# Recognizing a helical hairpin: a minibinder for a Listeria WXG100 protein

A surface that mixes hydrophobic side chains, charged groups and exposed backbone poses a chemical problem: a partner must cover the greasy parts while compensating any polar group it takes out of water. The target here, a WXG100 family type VII secretion target from Listeria, presents such a surface along two helices and the turn between them.

Target sequence: MEREDDALYAIKNKIRHLEDMEEDIHQARREIDDILYHMKEVWRGEHAEHTFWQIEDEVNHYNRRTACMTNDIHTELNNEQKKHRQNLHALETKQQDIKKEMT

Starting minibinder: MSRRRRVLRRASRLAEALAEGAKDGSLAKDASASTYGEIFRAYLRRLFRLDGDDDEEVLDRAVDVIERAIEEAR

Co-folded model of the target and the binder:
Amino acid sequence: MEREDDALYAIKNKIRHLEDMEEDIHQARREIDDILYHMKEVWRGEHAEHTFWQIEDEVNHYNRRTACMTNDIHTELNNEQKKHRQNLHALETKQQDIKKEMT
Amino acid sequence: MSRRRRVLRRASRLAEALAEGAKDGSLAKDASASTYGEIFRAYLRRLFRLDGDDDEEVLDRAVDVIERAIEEAR
Repeated sequence: MEREDDALYAIKNKIRHLEDMEEDIHQARREIDDILYHMKEVWRGEHAEHTFWQIEDEVNHYNRRTACMTNDIHTELNNEQKKHRQNLHALETKQQDIKKEMT
Repeated sequence: MSRRRRVLRRASRLAEALAEGAKDGSLAKDASASTYGEIFRAYLRRLFRLDGDDDEEVLDRAVDVIERAIEEAR
């Protein structure tokens, strides 16, 4: 039981760090959107429009990749957390069964 | 290709597009070359995750490439 509780504590800390990283990514996305808005204020025309399309495509690809990465890590951590909780439940059930037989 | 080389290649392509903008009048006439340099410094920093202290040199070089291209075209 202490090993499973230690593992759950470690996973909880990893989830907290992942959530901090997700907020940093979200903030970076807001900053890039602001930068693009400022670019459009100081640069107009056909060459500018083509460059903005390329920049928006690059930013969308970056955002999709980072979202996929963080979602995968969330899934792995949630699965590990579920596994340890199931192990704890199984151990508690065995302890209850042993207690009944001793009576 | 190293991240440094990718950054400088992207900066060169931006510099070419911005130089064309300076020649054809599509850049804002009251915006200095450093205005574009700082906008694209922030962009390149975020796109390439150049968050370390040792990344500032490549950003300085990228900005220099952009600013010189605009200044020479104007």

All structures and binding effects described here, however reasonable, are computed rather than measured. Each variant is made from the best design so far, called the working design, and compared with it.

## 1. Y43D

In the Y43D variant, predicted recognition is far poorer than in the working design. Binder Tyr43, on helix 2, lies against target Met39 and Ile55 and hydrogen-bonds to Glu58. No reliable pose emerges with aspartate, which probably gives up that packing and brings negative charge toward the glutamate. Tyrosine stays.

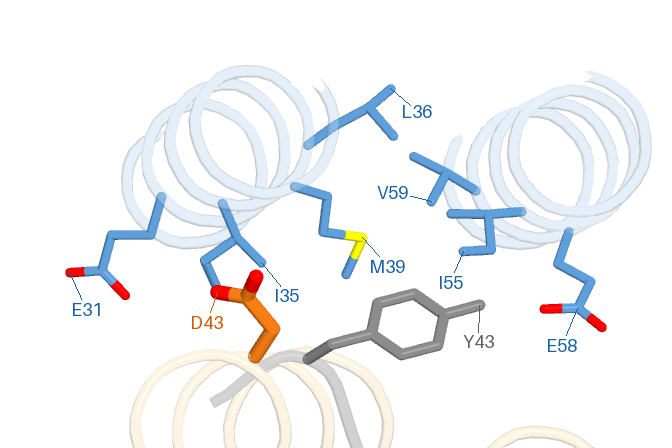
Y43D overlaid on the earlier pose, with the old side chain gray, the new one orange and target residues, including Met39, Ile55 and Glu58, blue. Dashes in these pictures mark polar contacts in a single prediction; the text counts only contacts that most of the models share.

## 2. I39E/R46H

Once I39E/R46H is introduced, the modelled interaction weakens greatly. On binder helix 2, Ile39 meets target His38 and Met39, while Arg46 rests on target Ile32 and forms a salt bridge with Glu31. The variant cannot be placed with confidence and is dropped. Burying a carboxylate or losing the ion pair could each be responsible.

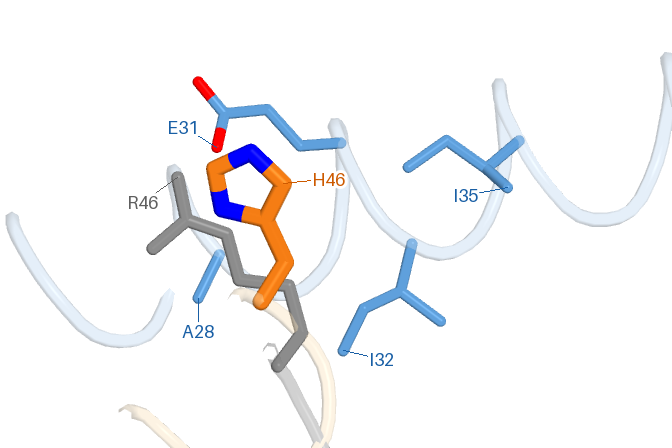
R46H beside target Ala28, Glu31, Ile32 and Ile35.

## 3. L18F/E20D

The prediction for L18F/E20D is a large loss in affinity. On binder helix 1, Leu18 touches target Trp43 and Glu20 touches target His47. Phenylalanine may crowd the indole, and aspartate may fall short of the histidine, but the variant's geometry is too uncertain to tell. Neither swap is kept.

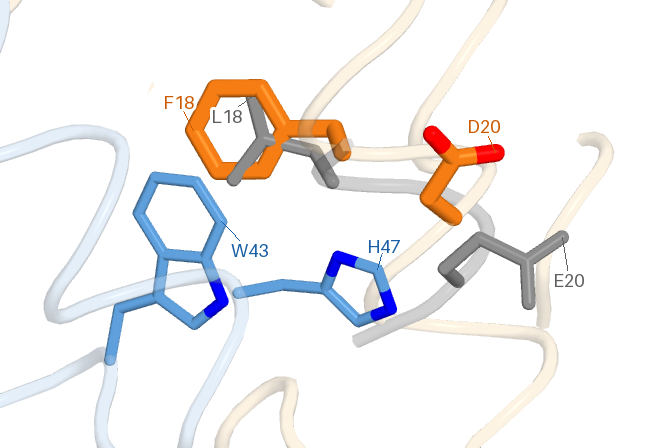
L18F and E20D with target Trp43 and His47.

## 4. Y36V/F40R

Modelling suggests that Y36V/F40R severely hinders recognition. On binder helix 2, Tyr36 packs against target Val42 and hydrogen-bonds to its backbone, while Phe40 covers target Met39 and Trp43. Valine has no hydroxyl, and arginine brings charge to a nonpolar patch. Either could explain the lack of a dependable pose, and both rings stay.

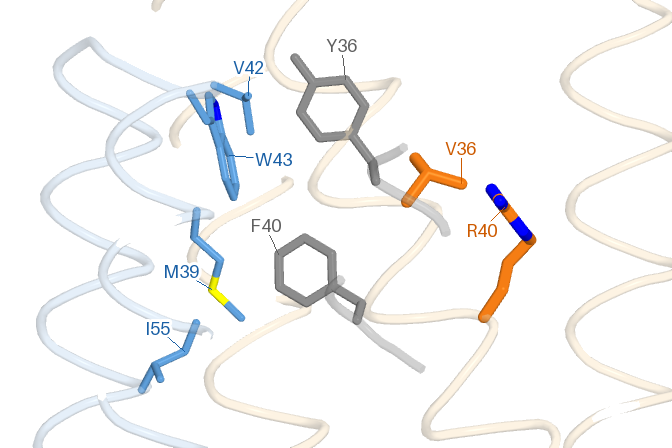
Y36V/F40R overlaid on the earlier pose, near target Met39, Val42, Trp43 and Ile55.

## 5. R46N

The interaction between the target and the R46N variant is predicted to suffer. Binder Arg46 offers both a hydrocarbon stem to target Ile32 and a positive tip to Glu31. Short, neutral asparagine probably replaces neither, although the complex is not modelled firmly enough to show this. Arginine is retained.

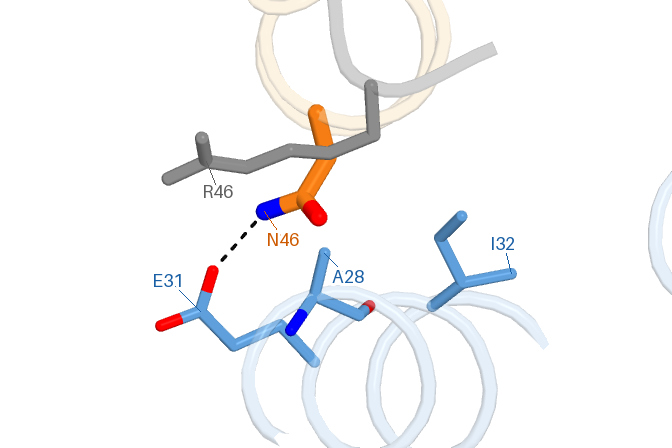
R46N with target Ala28, Glu31 and Ile32.

## 6. L27Y

With L27Y present, the binder's hold is expected to loosen. Leu27, in the loop after binder helix 1, leans on target Trp43. The variant has no well-defined placement; a longer, flat ring may fit the indole less well than branched leucine does. The swap is discarded.

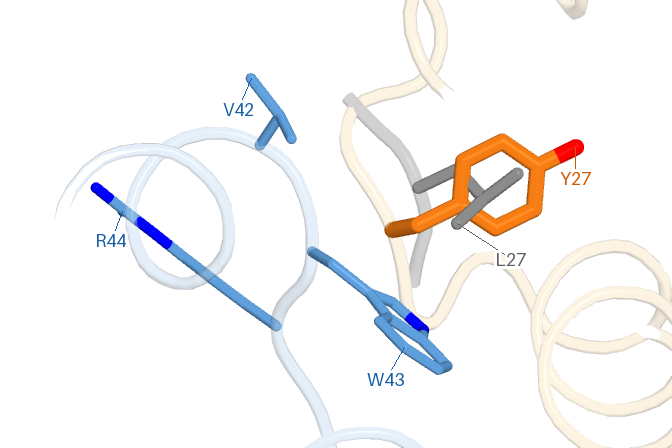
L27Y beside target Val42, Trp43 and Arg44.

## 7. R10Y/Y36E

In the R10Y/Y36E variant, computed recognition falls far below that of the working design. Binder Arg10, on helix 1, pairs with target Glu58, and binder Tyr36 holds target Val42. The swaps remove a complementary charge and an aromatic contact together, so their costs cannot be separated. The pose is unresolved, and neither goes forward.

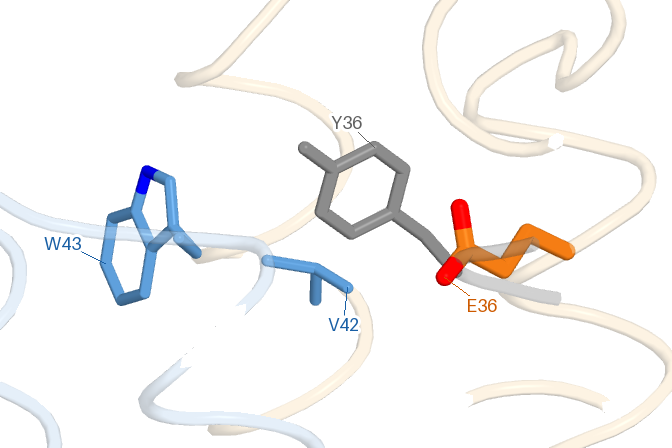
Y36E near target Val42 and Trp43.

## 8. R49G/V65L

Once R49G/V65L is introduced, the predicted interaction weakens sharply. Binder Arg49, in a loop, lies on target Tyr62 and hydrogen-bonds to it, and glycine has no side chain to offer. Binder Val65, on helix 3, makes no lasting target contact, so any effect there may be indirect. The variant lacks a trustworthy pose and is set aside.

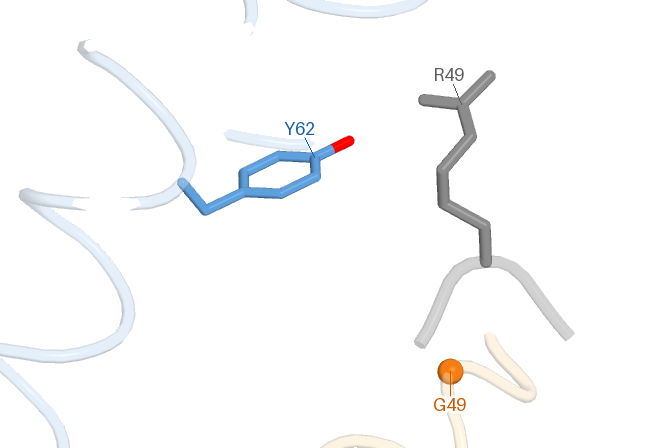
R49G overlaid on the earlier pose, beside target Tyr62.

## 9. R10V/L44A

For R10V/L44A, the expectation is a large drop in affinity. Valine cannot maintain binder Arg10's salt bridge to target Glu58. Binder Leu44, on helix 2, has no consistent target partner, but trimming it may loosen the binder's own core. No clear complex distinguishes these explanations, and the working design stands.

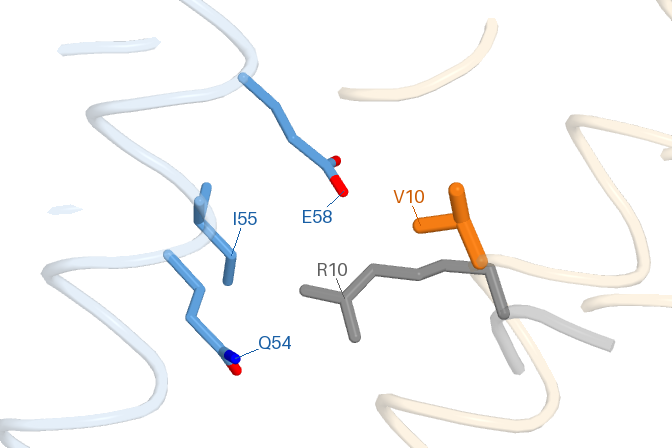
R10V with target Gln54, Ile55 and Glu58.

## 10. D24K/A28F

Modelling suggests that D24K/A28F greatly impairs recognition. Binder Asp24, on helix 1, only grazes target His47, while binder Ala28, in the loop, nestles against target Val42, hydrogen-bonded backbone to backbone. So close an approach may leave no room for phenylalanine, though lysine could also contribute. The pose is uncertain, and both swaps are dropped.

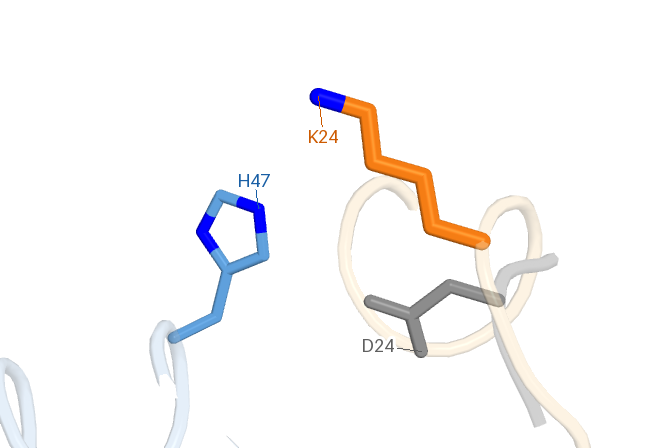
D24K overlaid on the earlier pose, next to target His47.

## 11. A17L/Y43H

The computed interaction between the target and the A17L/Y43H variant suffers badly. Binder Ala17, on helix 1, abuts target Trp43, where leucine may be too bulky. Histidine would probably cover target Met39 and Ile55 less well than binder Tyr43 does. No settled pose tests either idea, and the pair is rejected.

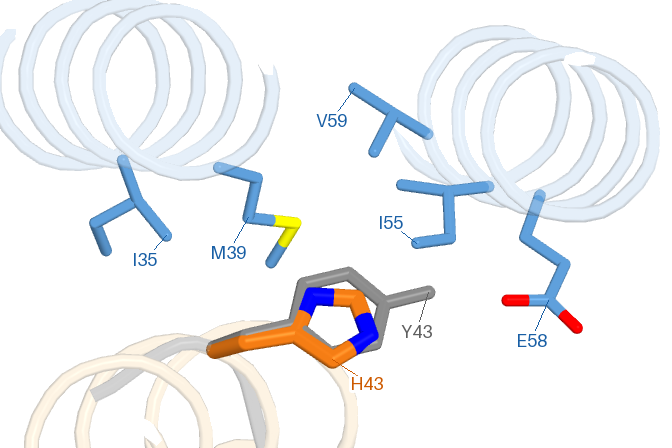
Y43H overlaid on the earlier pose, near target Met39, Ile55 and Glu58.

## 12. L18P

With L18P present, the binder's hold is predicted to slacken. Proline lacks the amide hydrogen a helix relies on, so it may distort binder helix 1 as well as forfeit leucine's contact with target Trp43. The new arrangement is unclear, and leucine stays.

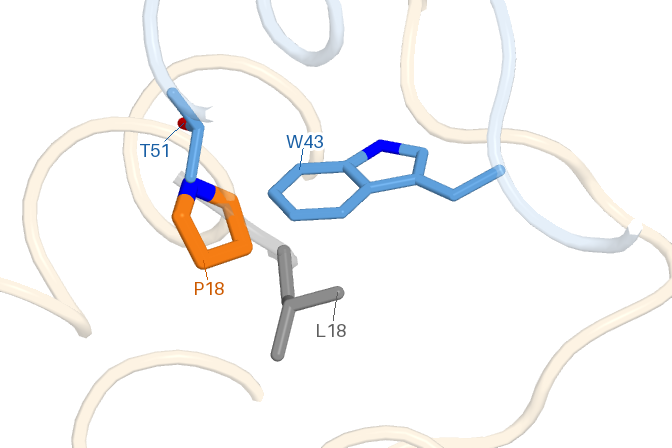
L18P with target Trp43 and Thr51.

## 13. L47Y

In the L47Y variant, predicted recognition improves over the working design. Binder Leu47, on helix 2, scarcely reaches target Glu58 and Tyr62, whereas tyrosine settles against Glu58 and Val59. The fuller packing apparently outweighs the loss of binder Tyr43's hydrogen bond to target Glu58. This variant becomes the working design.

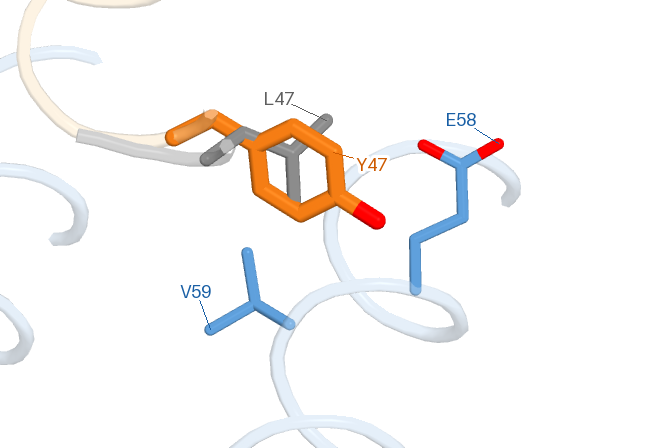
L47Y with target Glu58 and Val59.

## 14. S26E/Y47I

Once S26E/Y47I is introduced, the modelled interaction strengthens greatly. Ser26, in the binder's loop, hydrogen-bonds to target Trp43 and the Arg44 backbone. Glutamate keeps the Trp43 bond and the backbone pairing with Arg44, lies along target Arg44, Gly45 and His47, and hydrogen-bonds to the backbone of Glu46, His47 and Ala48. These last residues begin a helix, where free amide groups are natural partners for a carboxylate.

Binder Ile47 keeps the contact with target Val59 but not Glu58. Binder Tyr43 regains its bond to target Glu58, binder Asp24 now touches and hydrogen-bonds to target His47, and binder Arg46 loses packing against target Glu31 while keeping the salt bridge. Helix capping is a plausible source of the gain, but neither swap is tested alone. Both are carried forward.

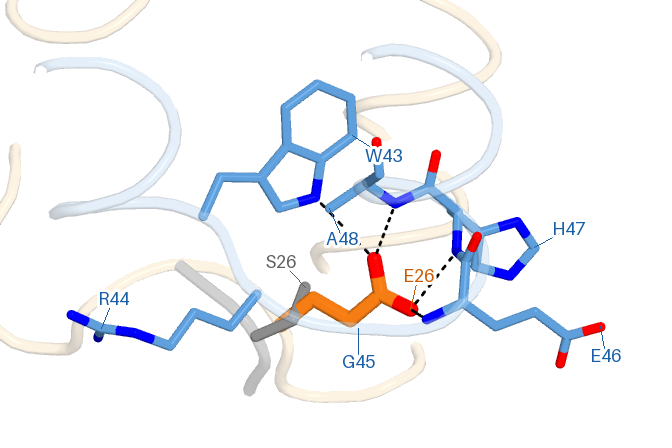
S26E beside the target segment from Trp43 to Ala48.

## 15. L27E

The prediction for L27E is a steep loss in affinity. Binder Leu27's contact with target Trp43 gives way to a glancing approach to Arg44. The binder shifts, and its Glu26 loses the bond to target Trp43, along with backbone pairing and packing at Arg44. Taken with L27Y, this suggests that leucine's fit helps position the loop. Leucine is kept.

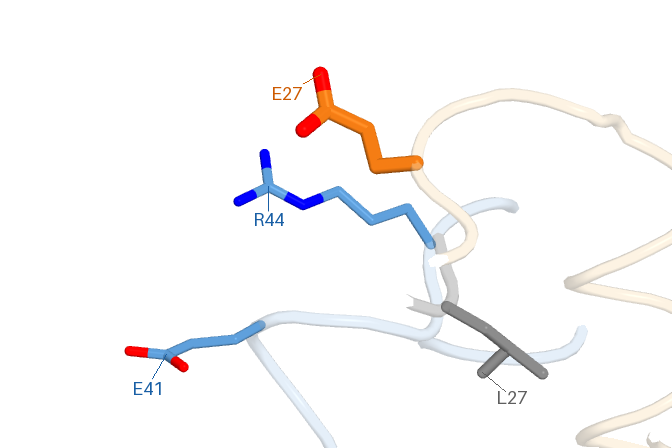
L27E near target Glu41 and Arg44, with the old binder overlaid on the new pose.

## 16. E26T/R46K

Modelling suggests that E26T/R46K strongly hinders recognition. Binder Thr26 still engages target Trp43 and Arg44 but misses the backbone from Glu46 to Ala48, and binder Asp24 lets go of target His47. Binder Lys46 preserves the salt bridge to target Glu31 and the contact with Ile32. This points toward the threonine without clearing the lysine, and neither is adopted.

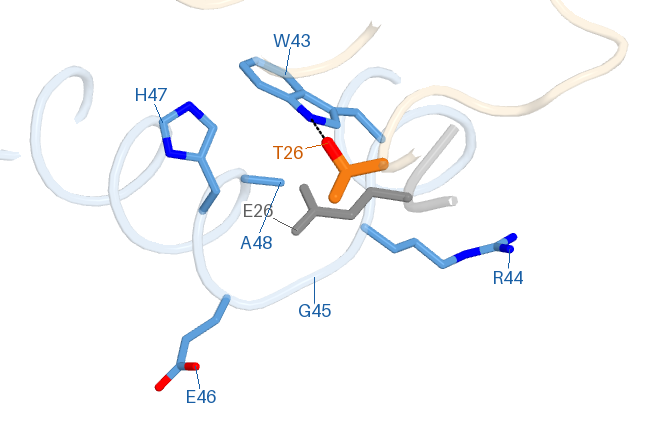
E26T beside target residues Trp43 through Ala48.

## 17. E20P/Y43R

The interaction between the target and the E20P/Y43R variant is expected to suffer heavily. Proline may bend binder helix 1 where it meets target His47. Arginine could in principle pair with target Glu58, but offers no aromatic ring to Met39 and Ile55. No convincing pose results, and the working design is unchanged.

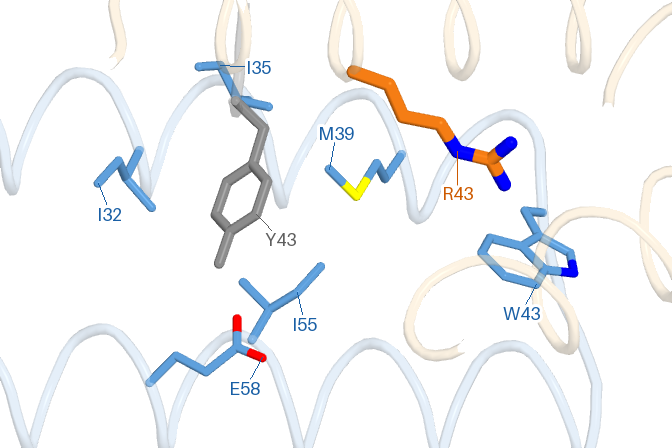
Y43R overlaid on the earlier pose, near target Met39, Trp43, Ile55 and Glu58.

## 18. E26W/R46Y

With E26W/R46Y present, the binder's computed hold loosens drastically. Tryptophan cannot accept hydrogen bonds from the target backbone as a carboxylate can, and tyrosine cannot form an ion pair with target Glu31. Either loss may matter, but the binding geometry is undetermined. Both swaps are discarded.

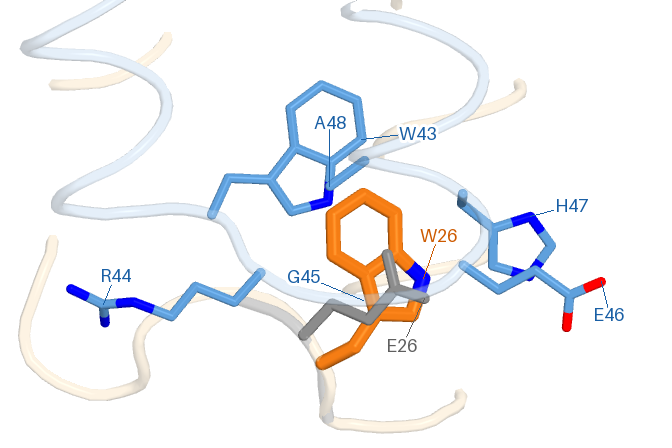
E26W overlaid on the earlier pose, along target Trp43 to Ala48.

## 19. E20L/D24T

In the E20L/D24T variant, predicted recognition is better than in the working design. Both new side chains on binder helix 1 rest against target His47, as the old ones do. The histidine loses its hydrogen bond to binder position 24 and gains one to binder Glu26. Less polar packing, or less negative charge around that glutamate, may explain the benefit. The swaps are kept as a pair.

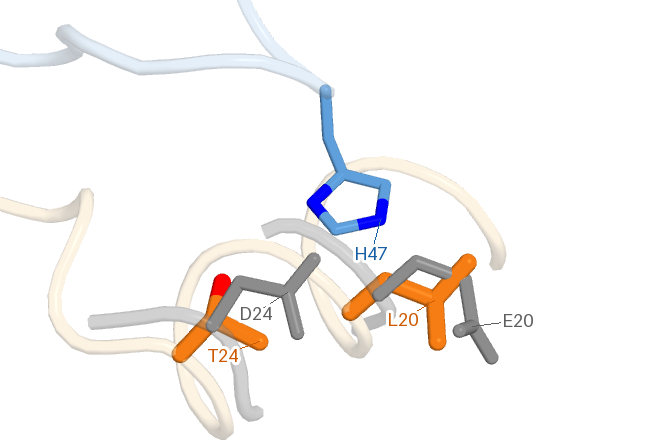
E20L and D24T with target His47.

## The final design

The best design overall carries E20L/D24T/S26E/L47I relative to the start, and is predicted to bind far better, with a confidently modelled interface.

Final sequence: MSRRRRVLRRASRLAEALALGAKTGELAKDASASTYGEIFRAYLRRIFRLDGDDDEEVLDRAVDVIERAIEEAR

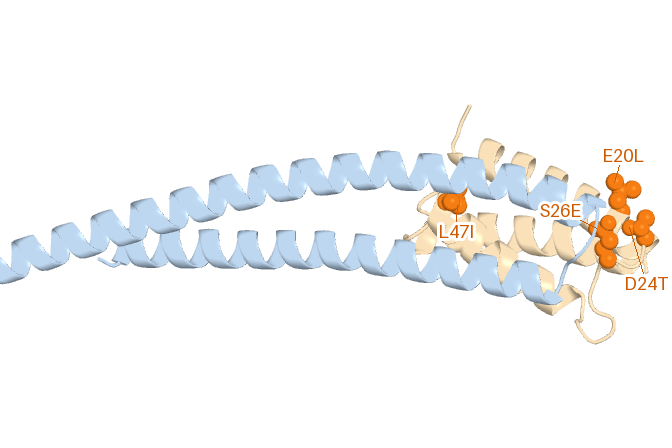
The final complex, with the target pale blue, the binder pale orange and side chains that differ from the start as orange spheres.

## What this target wants from a binder

At the target's turn, the predictions favor glutamate at binder position 26, reaching the backbone of target Glu46, His47 and Ala48, with binder Leu20 and Thr24 together flanking the histidine. They favor close nonpolar packing around target Trp43, supplied by binder Ala17, Leu18, Leu27 and Phe40, while binder Ala28 and Tyr36 bond to the backbone of target Val42.

Along the helices, the favored binder places Ile39 and Tyr43 against target Met39, and a hydrophobic side chain at position 47 that reaches target Val59. Binder Arg10 and Arg46 complement target Glu58 and Glu31, and binder Arg49 rests on target Tyr62.

Single swaps argue against acids at binder positions 27 and 43, tyrosine at 27, proline at 18 and asparagine at 46. Paired swaps warn, less specifically, against adding bulk at 17 or 28, putting charge at 36, 39 or 40, and giving up the carboxylate at 26.